Engineer: The target is the PTS sugar transporter subunit IIABC from Mycoplasmopsis cynos.

Target sequence: MNKMKKKIEHKKNTIYQVDDLPFKISTLNSYLGVENYRVIDSKPSRLNIEIKDIAKVDLEKIKKLKGVSGIFVKSSTISIILGVYTNSVYQALNNNKRG

Starting nanobody, numbered sequentially: QVQLVESGGGLVQAGGSLRLSCAVSGRTSSITSVGWFRQAPGKEREFVAGILLSAGLTYVADSAKGRFTISRDNAKNSVYLQMDSLKPEDTALYYCAAAKEFFLDGFHREENYDYWGQGTQVTVSS

Co-folded model of the target and the binder:
């Protein structure tokens, strides 16, 4: 009860986030593909990523990463549902790959 | 507006093969994935196979693994279900369905599909 995480709320309250990464960022990089993606943005619980060639992305392995509860694909964008880990993964991934 | 038209159904002996086709027309660029579902008399509609169109990534229900193959021809906006080693329990009305969004853990759920064909009958005789 004492480790309770606040639900993420749109634009009214501070969204609870954990500072620690749930996995090595190099692992996610490899699953997304070398030179294959660009981080778009971070929403309250999801990370949006533009993909050059989605056939190079290992969606199944990404889904199995700690903290990932879902993946959506629409057009050339994937959304990874990361909950409380969204910001830490966004910052780590963006710092490594943002061109 | 997206329209789906199934074809290729029919009567076949057990052990035989059929190839179903799903022609997708209209605003096809809005479609991310296509799935095949089937409904036998008196049963609920169930997932058979699905494909993520941009990647060619495929998913097949356990009851069909090793026997059914889903494929695509993006130039013709068509998706195919090759059904081999058919069994009487494969007898059903087969539907193709298209989704605007693909959910990795939700591709087997019919409520995640936005457009549906009218179905094509497959009957497998013993």
């Amino acid at each position: 009860m004492n480790k309770m995480k606040k639900k993420i709320e749109h634009k009214k309250n501070t969204i609870y986030q954990v500072d620690d990464l749930p996995f090595k960022i190099s692992t996610l990089n490899s699953y997304l593909g070398v030179e294959n993606y660009r981080v778009i943005d971070s929403k309250p619980s999801r990370l949006n990523i533009e993909i050059k060639d989605i056939a190079k992305v290992d969606l199944e392995k990404i889904k199995k990463l700690k903290g990932v509860s879902g993946i959506f694909v629409k057009s050339s964008t994937i959304s990874i549902i990361l909950g409380v880990y969204t910001n830490s993964v966004y910052q780590a991934l963006n710092n490594n790959k943002r061109g | 507006q997206v329209q789906l038209v199934e074809s290729g159904g029919g009567l076949v002996q057990a052990g035989g093969s059929l190839r179903l086709s799903c022609a997708v027309s209209g605003r096809t660029s809005s479609i991310t994935s296509v799935g095949w579902f089937r409904q036998a008399p008196g049963k609920e509609r169930e997932f058979v196979a699905g494909i993520l169109l941009s990647a060619g990534l495929t998913y097949v229900a356990d009851s069909a693994k090793g026997r059914f193959t889903i494929s695509r021809d993006n130039a013709k906006n068509s998706v195919y279900l090759q059904m081999d080693s058919l069994k009487p329990e494969d007898t059903a009305l087969y539907y193709c369905a298209a989704a605007k969004e693909f959910f990795l853990d939700g591709f087997h759920r019919e409520e995640n599909y936005d457009y549906w064909g009218q179905g094509t009958q497959v009957t497998v005789s013993s």

Analyst: Every structure and effect here is a computed prediction, with no binding measurements behind it.

Engineer: What does D to F at position 105, in the binder's CDR3, do?

Analyst: D105 forms a salt bridge with target K63. The mutation is predicted to weaken binding relative to the starting design, our reference. The mutant has no reliable pose, so losing the charge pair is only a possible cause.

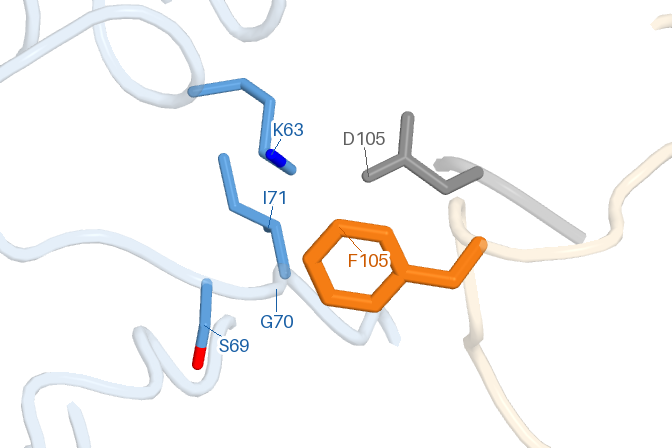
D to F at 105, overlaid on the reference pose, with the old side chain gray, the new one orange, and target K63, S69, G70 and I71 blue. These views use one predicted model apiece and draw its polar contacts as dashes; some don't hold up in repeat predictions, and the text doesn't count them.

Engineer: And L to A at position 104?

Analyst: L104 sits against target L59, E60, K63 and I71, and its backbone hydrogen-bonds to that of I71. The modelled interface deteriorates. The binder's placement becomes uncertain, plausibly because alanine is too short to fill this patch.

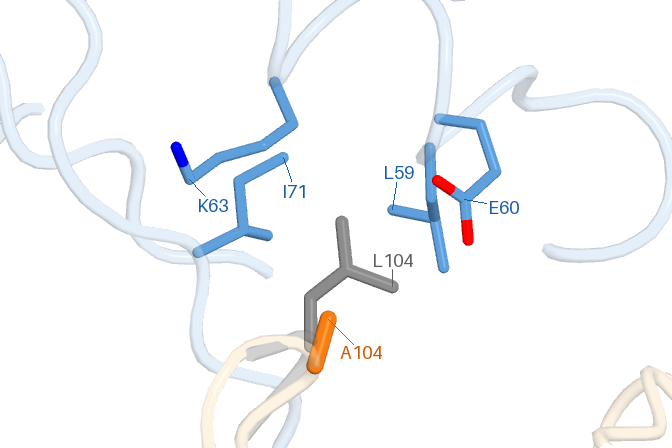
L to A at 104, overlaid on the reference pose beside target L59, E60, K63 and I71.

Engineer: What about S to R at position 54, in CDR2?

Analyst: The serine only grazes target I54. This mutant is predicted to bind worse. No dependable pose emerges; a long, charged side chain may suit that hydrophobic neighbour poorly.

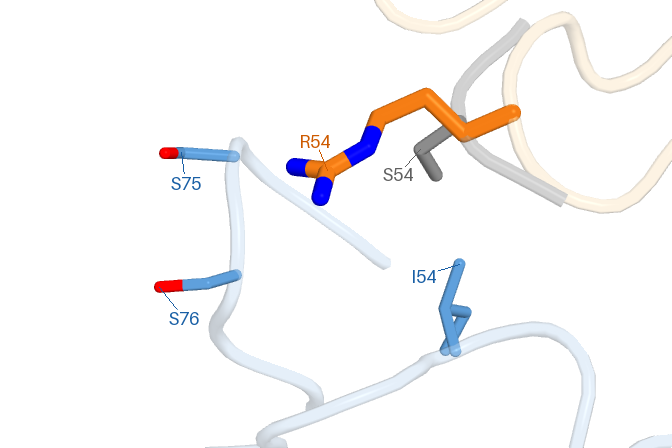
S to R at 54, with target I54, S75 and S76.

Engineer: How does K to E at position 100, in CDR3, fare?

Analyst: K100 brushes target V73 and K74. Reversing its charge is predicted to weaken binding. The pose is unresolved, and such faint original contacts do not explain why.

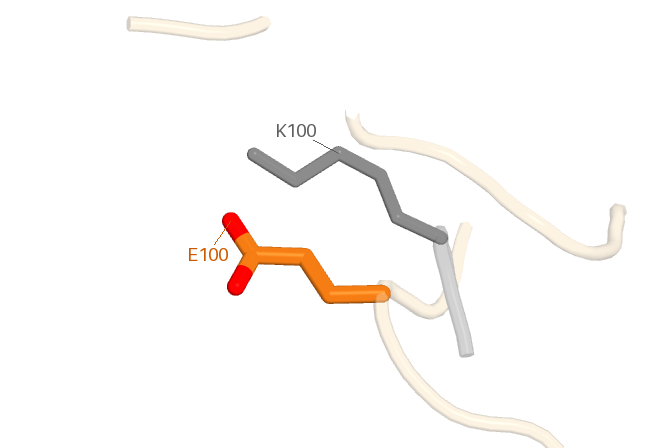
K to E at 100, with no target residue near enough to draw.

Engineer: Back at position 104, what about L to W?

Analyst: Leucine lies between the target's helix, at L59, E60 and K63, and strand residue I71. With tryptophan, the binder is predicted to bind worse and cannot be placed reliably. Taken with alanine, this suggests a site sensitive to size and shape.

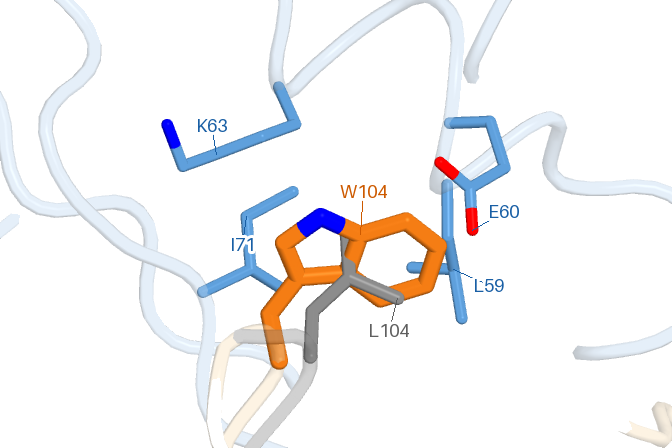
L to W at 104, overlaid on the reference pose beside target L59, E60, K63 and I71.

Engineer: And T to Y at position 32, in CDR1?

Analyst: T32 rests on target V73. The modelled interface deteriorates, leaving no trustworthy pose. The aromatic ring may need more room than is available.

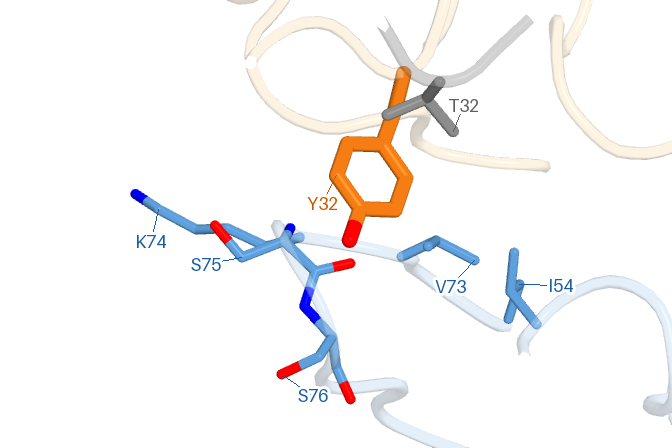
T to Y at 32, with target I54, V73, K74, S75 and S76.

Engineer: What comes of Y to R at position 59, in CDR2?

Analyst: Y59 makes glancing contact with target E60. Arginine is predicted to weaken binding. It could in principle pair with glutamate, but the pose is too uncertain to show this or explain the loss.

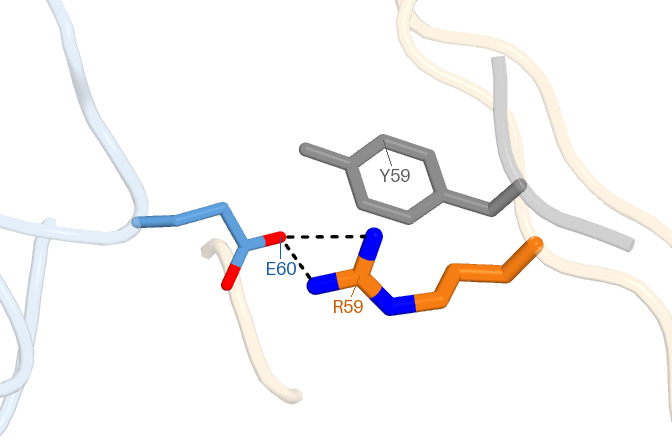
Y to R at 59, with target E60.

Engineer: How about A to I at position 55, also in CDR2?

Analyst: The alanine nestles against target I54. This mutant is predicted to bind worse. Its docking is unclear, perhaps because isoleucine crowds a close contact.

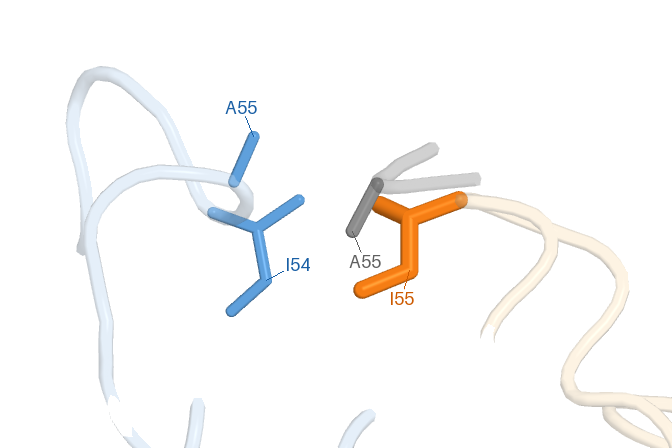
A to I at 55, with target I54 and A55.

Engineer: What does F to S at position 103, in CDR3, do?

Analyst: F103 leans on target F72. The modelled interface improves greatly, and this mutant becomes the reference. Serine still touches F72, and binder E101 now reaches it too. Removing the bulky ring probably lets the loop settle against the target's strand.

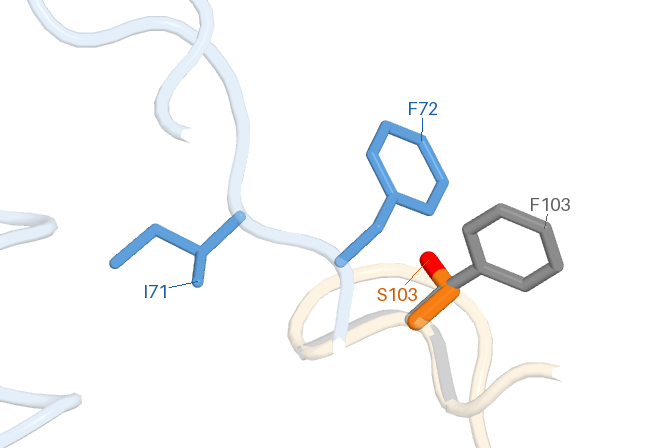
F to S at 103, with target I71 and F72.

Engineer: With S103 carried forward, what about A to V at position 55?

Analyst: Binder A55 now touches target I54 and the target's own A55. Valine is predicted to weaken binding sharply. It keeps those contacts, but binder L52 loses target V73. As with isoleucine, extra bulk may push CDR2 out of place.

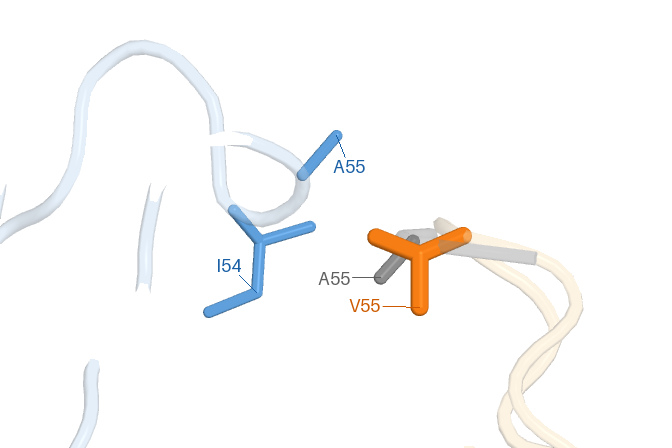
A to V at 55, with target I54 and A55.

Engineer: And F to V at position 102, in CDR3?

Analyst: F102 presses against target V73, and their backbones hydrogen-bond. The mutant is predicted to bind far worse. The hydrogen bond survives without the packing. Binder E101 gains contact with target K74, but binder A55 and D105 stop packing against target A55 and K63, respectively. The ring seems to seat the loop in a way valine cannot.

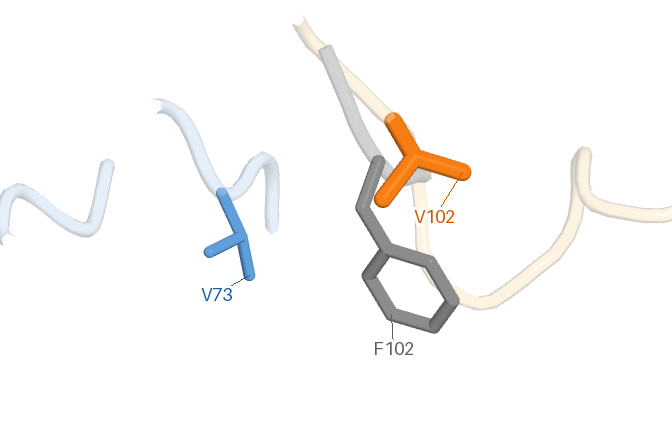
F to V at 102, with target V73.

Engineer: Further along CDR3, what about R to K at position 109?

Analyst: R109 has no persistent contact with the target. Predicted binding is essentially unchanged, so the reference stays. Lysine finds no lasting partner either, which probably explains the tolerance, although binder A55 loses touch with target A55.

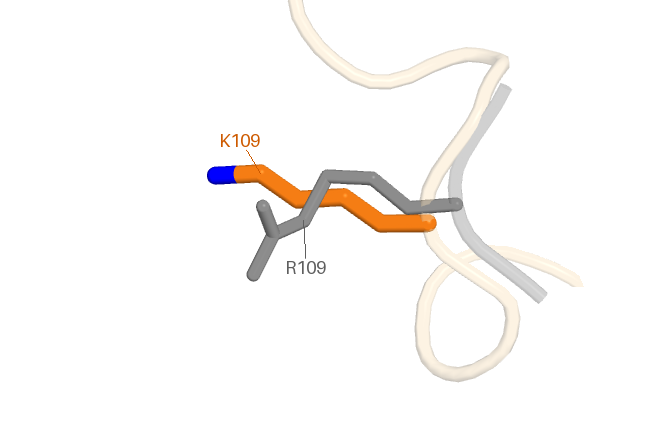
R to K at 109, with no target residue near enough to draw.

Engineer: What does D to F at position 105 do with S103 present?

Analyst: D105 still makes its salt bridge with target K63. This time the mutation is predicted to strengthen binding, and it joins S103 in the reference. The ring spreads across target K63, V68, S69, G70 and I71, while the contact between binder A55 and target A55 is lost. Broader packing apparently outweighs the salt bridge, perhaps only once S103 lets the loop settle. A mutation's effect can depend on its neighbours.

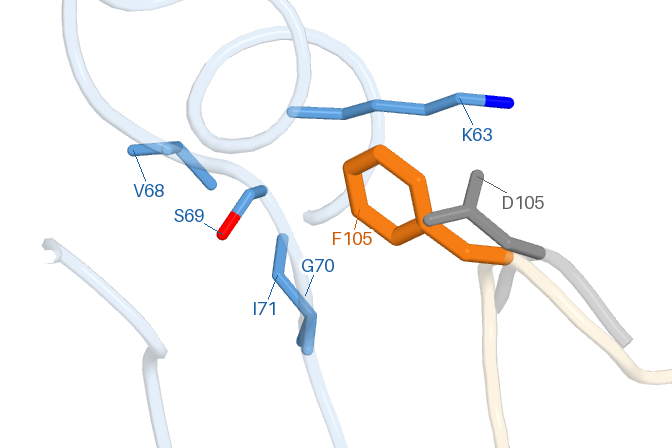
D to F at 105, with target K63, V68, S69, G70 and I71.

Engineer: How does S to I at position 103 fare?

Analyst: S103 lies against target F72. The modelled interface deteriorates severely, and no credible pose remains. Both isoleucine and phenylalanine trail serine, suggesting that this spot suits something small or polar despite its aromatic neighbour.

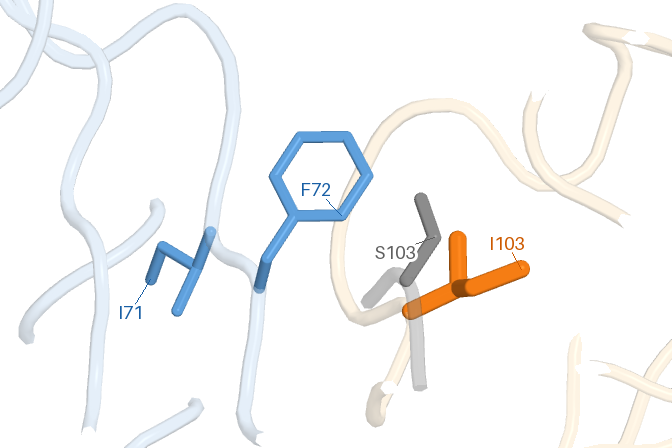
S to I at 103, with target I71 and F72.

Engineer: And F to L at position 105?

Analyst: F105 covers target K63 and the stretch from V68 to I71. Leucine is predicted to weaken binding greatly. It retains K63, S69 and G70 but misses V68 and I71, so the ring's reach to those hydrophobic residues probably matters.

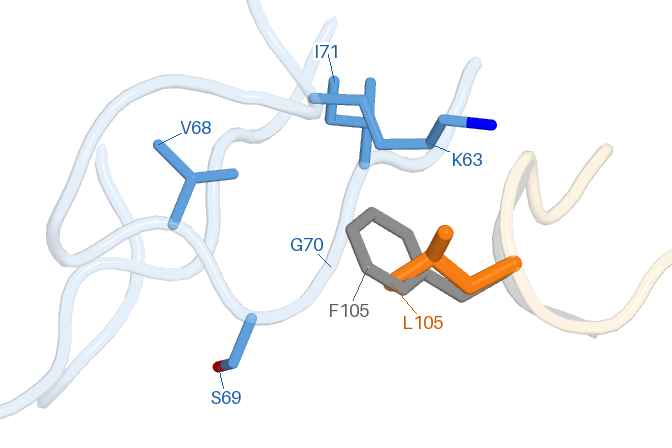
F to L at 105, with target K63, V68, S69, G70 and I71.

Engineer: What about L to K at position 104?

Analyst: L104 contacts target L59, K63 and I71, with its backbone hydrogen bond to I71. The mutant is predicted to bind much worse and has no well-defined pose. Lysine would likely put a charge into a hydrophobic patch, next to the positive K63.

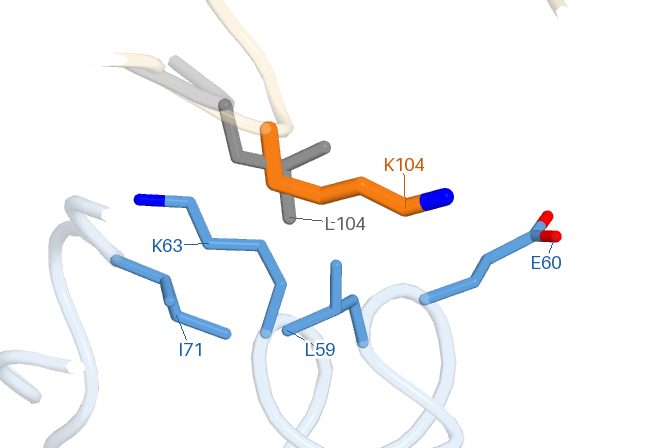
L to K at 104, with target L59, E60, K63 and I71.

Engineer: Which design comes out best overall?

Analyst: The one combining F to S at position 103 with D to F at position 105. It is predicted to bind far better than the starting nanobody, with a confidently modelled interface.

Final sequence: QVQLVESGGGLVQAGGSLRLSCAVSGRTSSITSVGWFRQAPGKEREFVAGILLSAGLTYVADSAKGRFTISRDNAKNSVYLQMDSLKPEDTALYYCAAAKEFSLFGFHREENYDYWGQGTQVTVSS

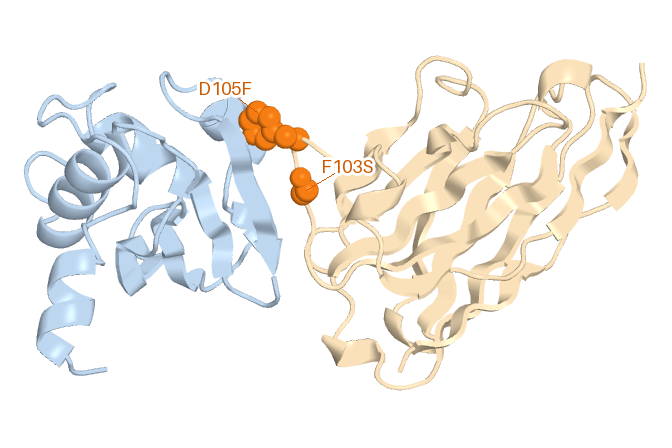
The final complex, with the target pale blue, the binder pale orange, and side chains that differ from the start as orange spheres.

Engineer: So what does this target want from a binder?

Analyst: The predictions favor a CDR3 that runs along the target's strand, with backbone hydrogen bonds from binder F102 to target V73 and from binder L104 to target I71. They favor an aromatic ring at 102, a small serine at 103, a medium-sized hydrophobic leucine at 104 and, given S103, phenylalanine at 105. Around that core, binder E101 forms a salt bridge with target R46 and touches F72, binder T32 and L52 rest on target V73, and a small alanine at binder position 55 fits against target I54.

They disfavor bulky hydrophobic residues at 103, larger branched ones at 55, and trading the rings at 102 or 105 for smaller aliphatic side chains. At 104, they argue against anything much smaller, much larger or positively charged. Tyrosine at 32, arginine at 54 or 59, and glutamate at 100 are also predicted to weaken binding, at least in the starting nanobody.